# Side-chain swaps in a minibinder against a Flavobacteriales nuclear transport factor 2 family protein

Target sequence: MANNTLELFYTHLKNLDAEALIELYHPDALFEDPAFGRLKGERIKNMWRMLLDPTNNSQLSISYSNVICDGITGTASWEANYIFTVTGRKICNKITSTFELKDGLIIKHDDKFELYKWAKQALGLTGYLVGWTKFFQQNLQGKTHYKLDKFEEKLNG

Starting binder, 63 residues: NSFKEKEKAFISKIVDGQKKEFDPLGAKKHEPKFDELYNEAKKTKDAKDAKKLLLYLMNVMLQ

Predicted structure:
């Protein structure tokens, strides 16, 4: 189980199966990426529920490769293709993931991608002009956390 | 002066590009906040006004 945890993760991600994917996280897991910043525990699971929600009109498509895991750490490369629905622009986001495992569960998950490239794809000229700045990254993180908070409110209510 | 003129020309091109991106066919009548910021930036060709337009568009596009 431990050595195939990451293969299962990307299988579930490709199938957009949030409920199967989130079972692979340790309860104390830490996550980080450029768009959401740092998330812990249940918020990670809710982030995936939100991103993989079948009611999204984003046409999300996932591919992955180079999944490597020794039971303690792991890496993978993956690509998300979708429509950024606010602007209607197509995104191809290329991500490198690194993981730490504890007892066969993901306890640390770091995603890296080029935020400026994402911003140019998502926002066009506006993204070209602001997407390289920390101000943009901070504003984006505020918006993602707001959306996640609203998503969590719907789950509780 | 030659520097100032080049800067104003560059700003004018940027502002025109943002208008085309926001409203490529000119069909978005009665968007008063965009119109206000766009018209001021086109009039002044000042970096401060171009920045206000840019930040407004960023915020709208990230909704």
């Amino acid at each position: 189980m431990a050595n195939n945890t990451l293969e299962l993760f990307y299988t579930h991600l490709k199938n957009l199966d949030a409920e199967a994917l989130i079972e692979l996280y340790h309860p104390d897991a830490l996550f980080e990426d450029p768009a959401f910043g740092r998330l812990k525990g249940e918020r990670i699971k809710n982030m995936w529920r939100m991103l993989l929600d079948p009611t999204n009109n984003s046409q999300l498509s996932i591919s992955y490769s180079n999944v490597i895991c020794d039971g303690i750490t792991g890496t993978a490369s993956w690509e998300a293709n979708y429509i950024f629905t606010v602007t209607g622009r197509k995104i191809c986001n290329k991500i490198t993931s690194t993981f730490e495992l504890k007892d066969g569960l993901i306890i640390k998950h770091d995603d890296k991608f080029e935020l400026y490239k994402w911003a140019k794809q998502a926002l066009g000229l506006t993204g070209y002009l602001v997407g390289w700045t920390k101000f943009f990254q901070q504003n984006l993180q505020g918006k993602t956390h707001y959306k996640l908070d609203k998503f969590e409110e719907k789950l509780n209510g | 002066n030659s520097f100032k003129e080049k800067e104003k020309a560059f700003i004018s091109k940027i502002v025109d590009g943002q208008k085309k991106e926001f409203d490529p066919l000119g069909a978005k009548k009665h968007e008063p906040k965009f119109d206000e910021l766009y018209n001021e930036a086109k009039k002044t060709k000042d970096a401060k006004d171009a920045k206000k337009l840019l930040l407004y568009l960023m915020n709208v596009m990230l909704q």

The site was a largely hydrophobic, helical patch of the target, including Leu123, Leu125, Thr126, Leu129, Val130, Phe135, Phe136 and Leu140, with Thr87 and Lys143 alongside. The binder met it with helices 1 and 3. All structures and outcomes here were computed, and none was checked by experiment. Each variant was built on and compared with the template, meaning the best design up to that point.

## L54A+L55F

In binder helix 3, Leu54 lay against the target's Thr126, Leu129 and Val130, and Leu55 against Phe135. Following L54A+L55F, predicted binding was greatly enhanced, and this variant became the template.

Ala54 kept only Leu129, while Phe55 reached both Val130 and Phe135. Moving bulk from one position to the next may have suited this hydrophobic surface, though neither swap was tried alone.

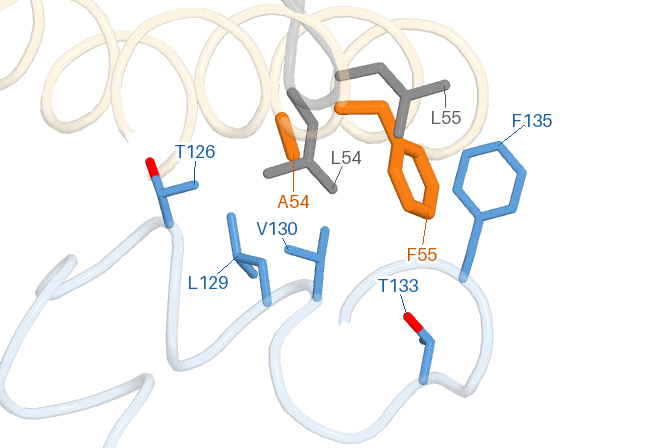
L54A+L55F near target Thr126, Leu129, Val130 and Phe135, with old side chains gray, new ones orange and target residues blue. Throughout, dashed lines are the polar contacts of just the one model drawn; only those that persist from model to model count as bonds in the text.

## L25R+Q63N

Leu25 in binder helix 1 had no lasting target contact, and the terminal Gln63 only grazed the target's Val86, Lys143 and Lys147. What this variant did to modelled binding was essentially nothing, so the template stayed.

Arg25 found no steady partner. Asn63 hydrogen-bonded to Lys143, but a bond at an exposed chain end probably competes with water and earns little.

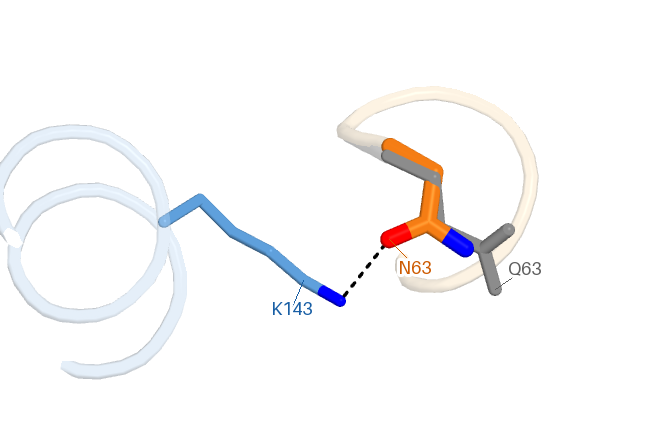
Q63N beside target Lys143.

## E21R

Glu21 in binder helix 1 rested on target Leu125 and hydrogen-bonded to the Leu125 and Thr126 backbone, as well as to Thr126 itself. The prediction for E21R was a severe impairment, and it was dropped.

The binder could no longer be placed reliably. A carboxylate accepts hydrogen bonds from backbone amides and hydroxyls, a role that the longer, positively charged arginine presumably could not fill.

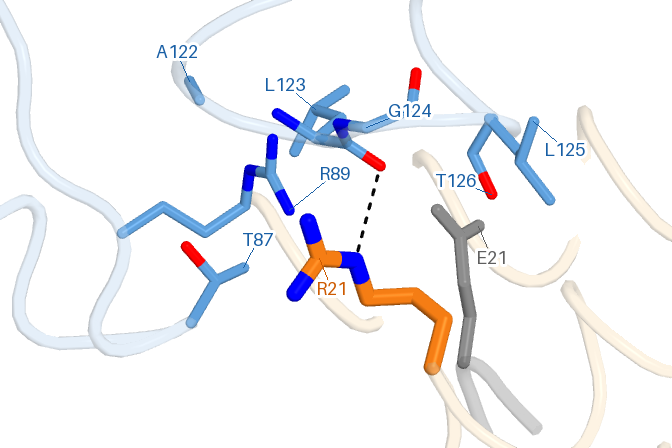
E21R near target Arg89, Gly124, Leu125 and Thr126.

## F3D+A54L

Binder Phe3, early in helix 1, made no steady target contact, and Ala54 touched Leu129. Computed binding after F3D+A54L was far worse than the template's, so neither swap was kept.

Leu54 regained Thr126 and Val130, and binder Met58 regained Phe135, while Asp3 remained unengaged. The contacts did not explain the loss. Leucine may have crowded the interface beside Phe55, or aspartate may have unsettled the binder's fold.

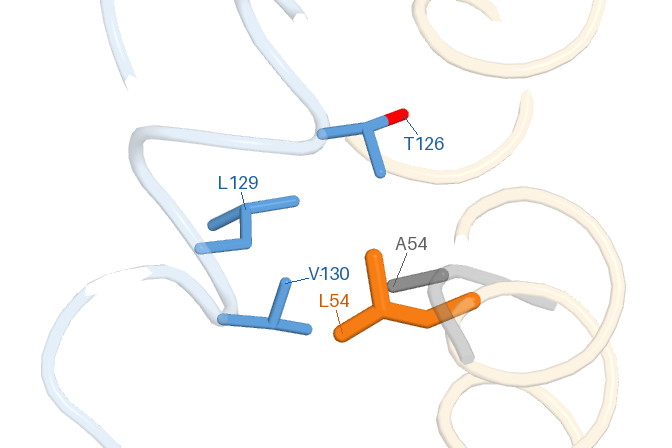
A54L against target Thr126, Leu129 and Val130.

## M61G+Q63R

Met61 in binder helix 3 nestled against target Thr87, Leu123 and Thr126, while Gln63 skimmed the site's edge. Within the binder, M61G+Q63R sharply decreased predicted affinity, and the template stood.

No dependable binding pose emerged. Glycine removes the packing side chain and weakens helices, and arginine could have been repelled by target Lys143 and Lys147. Either might have been responsible.

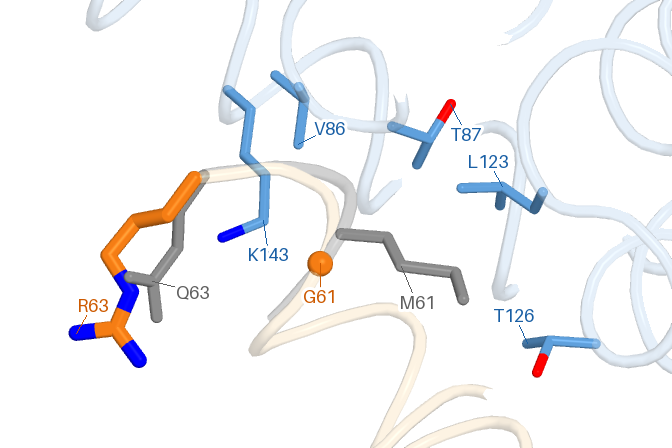
M61G+Q63R near target Val86, Thr87, Leu123, Thr126 and Lys143.

## L57R+L62F

In binder helix 3, Leu57 brushed target Thr126, and Leu62 sat among Leu123, Phe136, Asn139 and Leu140. Following L57R+L62F, expected binding was greatly reduced, and the pair was discarded.

The binder's placement became uncertain. A rigid ring may have been too large for the space at position 62, or a charge at 57 unwelcome beside the hydrophobic patch.

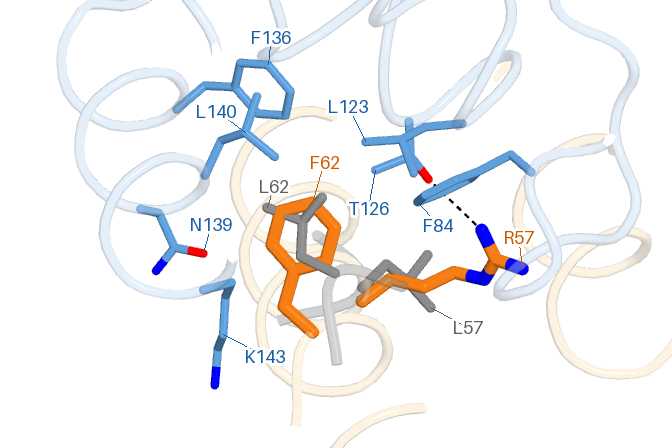
L57R+L62F near target Leu123, Thr126, Phe136, Asn139 and Leu140.

## D35N

Asp35 lay in binder helix 2, with no steady hold on the target. What D35N did to predicted binding was improve it, and this variant became the template.

Asn35 stayed out of contact too, but binder Leu25 now packed against target Thr87. The benefit was probably indirect, perhaps a small adjustment of the helices once the charge was gone.

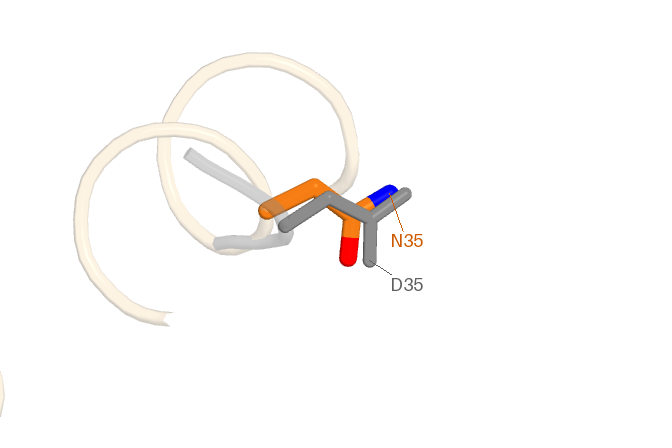
D35N, with no target residue near enough to be drawn.

## Q18L+N59Y

Gln18 in binder helix 1 lightly touched target Leu125 and Leu129, and Asn59 in helix 3 hydrogen-bonded to Lys143. The models made Q18L+N59Y a probable improvement, and both swaps entered the template.

Leu18 packed against Leu125, Thr126 and Leu129, whereas Tyr59 lost the hydrogen bond and found no lasting partner. Elsewhere, binder Leu57 settled onto Thr126 and Leu62 left Leu123. Covering the target's leucines with a nonpolar side chain was a plausible source of the gain, although the swaps were not separated.

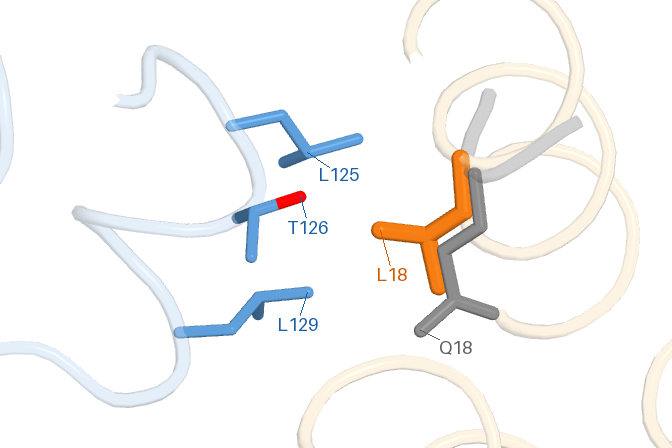
Q18L against target Leu125, Thr126 and Leu129.

## L18V+L62A

Binder Leu18 covered target Leu125, Thr126 and Leu129, while Leu62 contacted Phe136, Asn139 and Leu140. Predicted binding after L18V+L62A was far worse than the template's, and both leucines stayed.

The variant had no trustworthy pose. Shortening both side chains probably left too little hydrophobic contact on either helix.

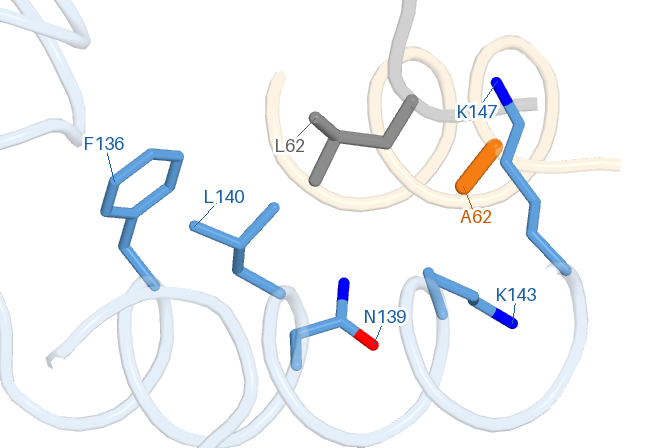
L62A near target Phe136, Asn139, Leu140 and Lys143.

## V60E

Val60 in binder helix 3 made only glancing contact with target Val86. Within the binder, V60E greatly decreased computed affinity, so it was not kept.

Glu60 still grazed Val86, and binder Glu21 added a contact with Gly124, neither of which accounted for the drop. A charge here may have disturbed the binder's own packing.

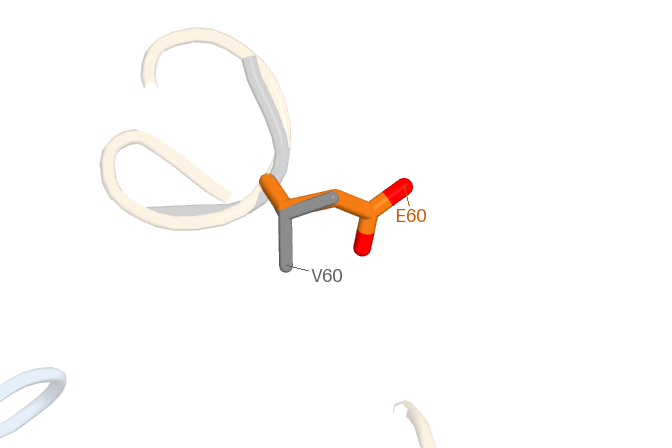
V60E, with no target residue within drawing range.

## L18N+E21W

Binder Leu18 and Glu21 both engaged target Leu125 and Thr126, the first through packing and the second mainly through hydrogen bonds. Following L18N+E21W, modelled binding was drastically reduced, and the template was retained.

No reliable complex was predicted. Asparagine put a polar group against leucines, and tryptophan, like arginine earlier, lacked the acceptor oxygens of Glu21. Both could have contributed.

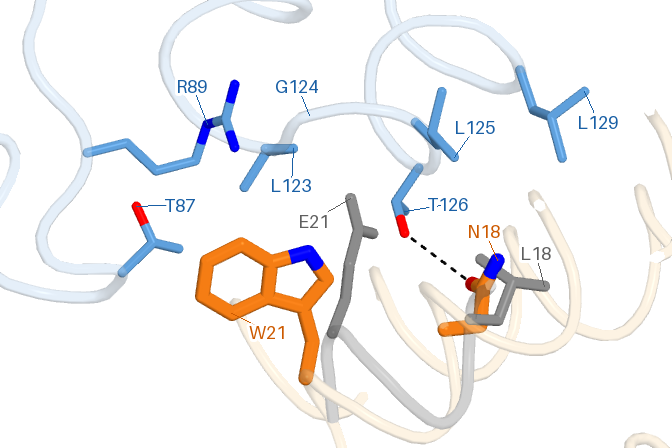
L18N+E21W near target Gly124, Leu125, Thr126 and Leu129.

## L18I+L62I

Binder Leu18 lay on target Leu125, Thr126 and Leu129, and Leu62 on Phe136, Asn139 and Leu140. What the double isoleucine variant did to expected binding was reduce it, and it was set aside.

Ile18 held only Leu129. Ile62 kept Asn139 and reached Leu123, but lost Phe136 and Leu140. Isoleucine matches leucine in size but branches closer to the backbone, so shape seemed to matter at one or both positions.

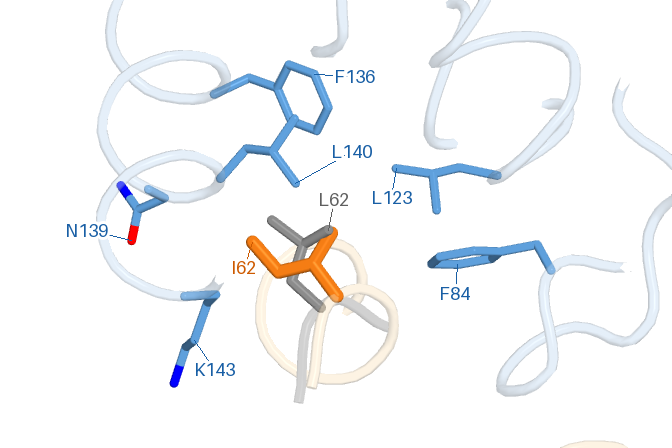
L62I near target Leu123, Phe136, Asn139 and Leu140.

## F55I+M61Q

Binder Phe55 spanned target Val130 and Phe135, and Met61 touched Thr87, Leu123 and Thr126. F55I+M61Q was computed to be a probable impairment, leaving the template unchanged.

Ile55 lost Val130. Gln61 kept methionine's partners and added hydrogen bonds to Thr126 and the Leu123 backbone, while binder Leu57 slipped off Thr126. The new bonds apparently did not repay the lost packing or the cost of burying an amide.

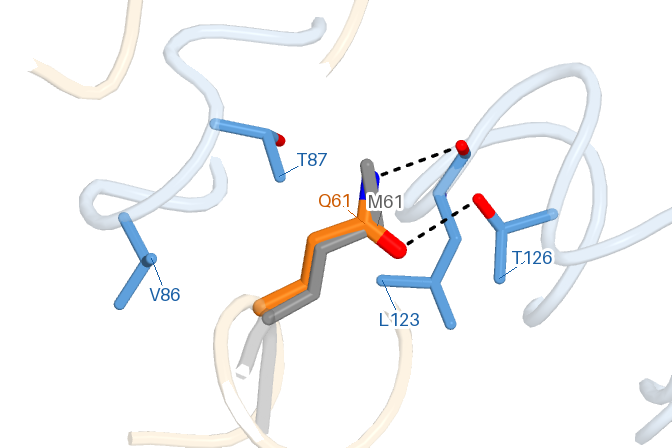
M61Q among target Val86, Thr87, Leu123 and Thr126.

## V60I

Binder Val60 sat at the fringe of the interface, just reaching target Val86. Predicted binding after V60I was on par with the template's, so valine stayed.

Ile60 was equally peripheral. Together with V60E, this suggested that the position tolerated a little more nonpolar bulk much better than a negative charge.

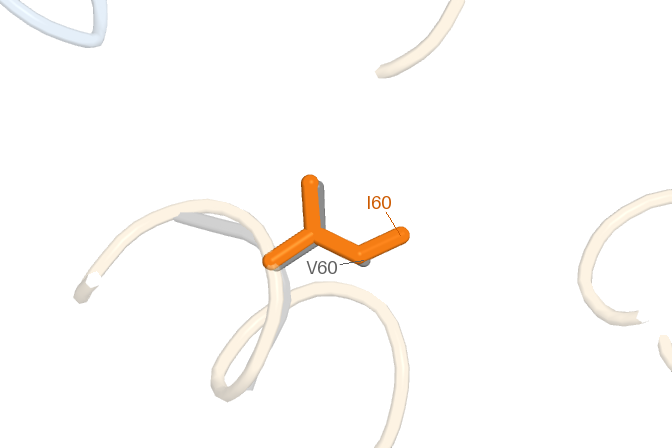
V60I, with no target residue close enough to appear.

## L62K

Binder Leu62 rested against target Phe136, Asn139 and Leu140. Within the binder, L62K steeply decreased predicted affinity, and it was rejected.

The pose could not be established with confidence. Lysine would have brought a positive charge to a mostly nonpolar spot next to target Lys143, probably a poor match on both counts.

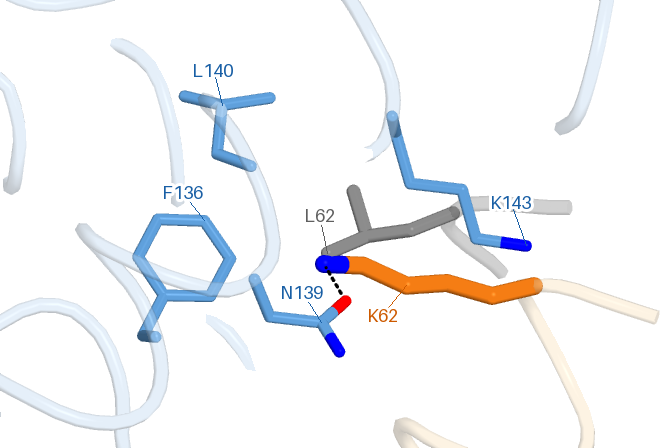
L62K near target Phe136, Asn139, Leu140 and Lys143.

## L62A

This swap again replaced binder Leu62, the partner of target Phe136, Asn139 and Leu140, this time with Leu18 intact. Following L62A, computed binding was greatly reduced, and the template stood.

Ala62 lost that packing and made only a backbone hydrogen bond to Lys143. A methyl group was presumably too short to reach, and this swap alone was enough for a large loss.

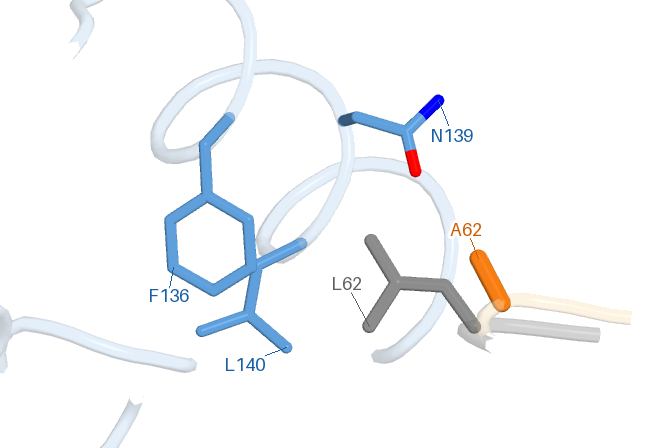
L62A near target Phe136, Asn139 and Leu140.

## The resulting design

The best design carried Q18L+D35N+L54A+L55F+N59Y. It had a confidently modelled interface and was predicted to bind far better than the starting binder.

Final binder: NSFKEKEKAFISKIVDGLKKEFDPLGAKKHEPKFNELYNEAKKTKDAKDAKKLAFYLMYVMLQ

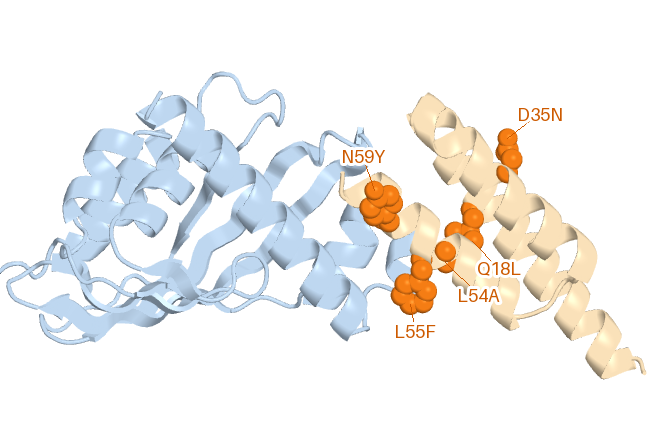
The final complex, with the target pale blue, the binder pale orange and side chains that differ from the start as orange spheres.

## What this target wants

The predictions favored close hydrophobic packing around one polar anchor. On binder helix 1, that anchor was Glu21, hydrogen-bonded to target Leu125 and Thr126, with Leu18 beside it reaching Leu129. On helix 3, they favored small Ala54 paired with aromatic Phe55 over Val130 and Phe135, Met61 against Thr87 and Leu123, and Leu62 against Phe136 and Leu140. Met58 packed centrally throughout but was never varied. Away from the interface, neutral Asn35 was preferred to aspartate.

The clearest things to avoid, on single-swap evidence, were arginine at 21, glutamate at 60, and lysine or alanine at 62. Paired swaps also argued, less firmly, against shortening or reshaping Leu18 and against replacing Phe55 or Met61. Variants that added hydrogen bonds at 61 or 63 brought no predicted gain.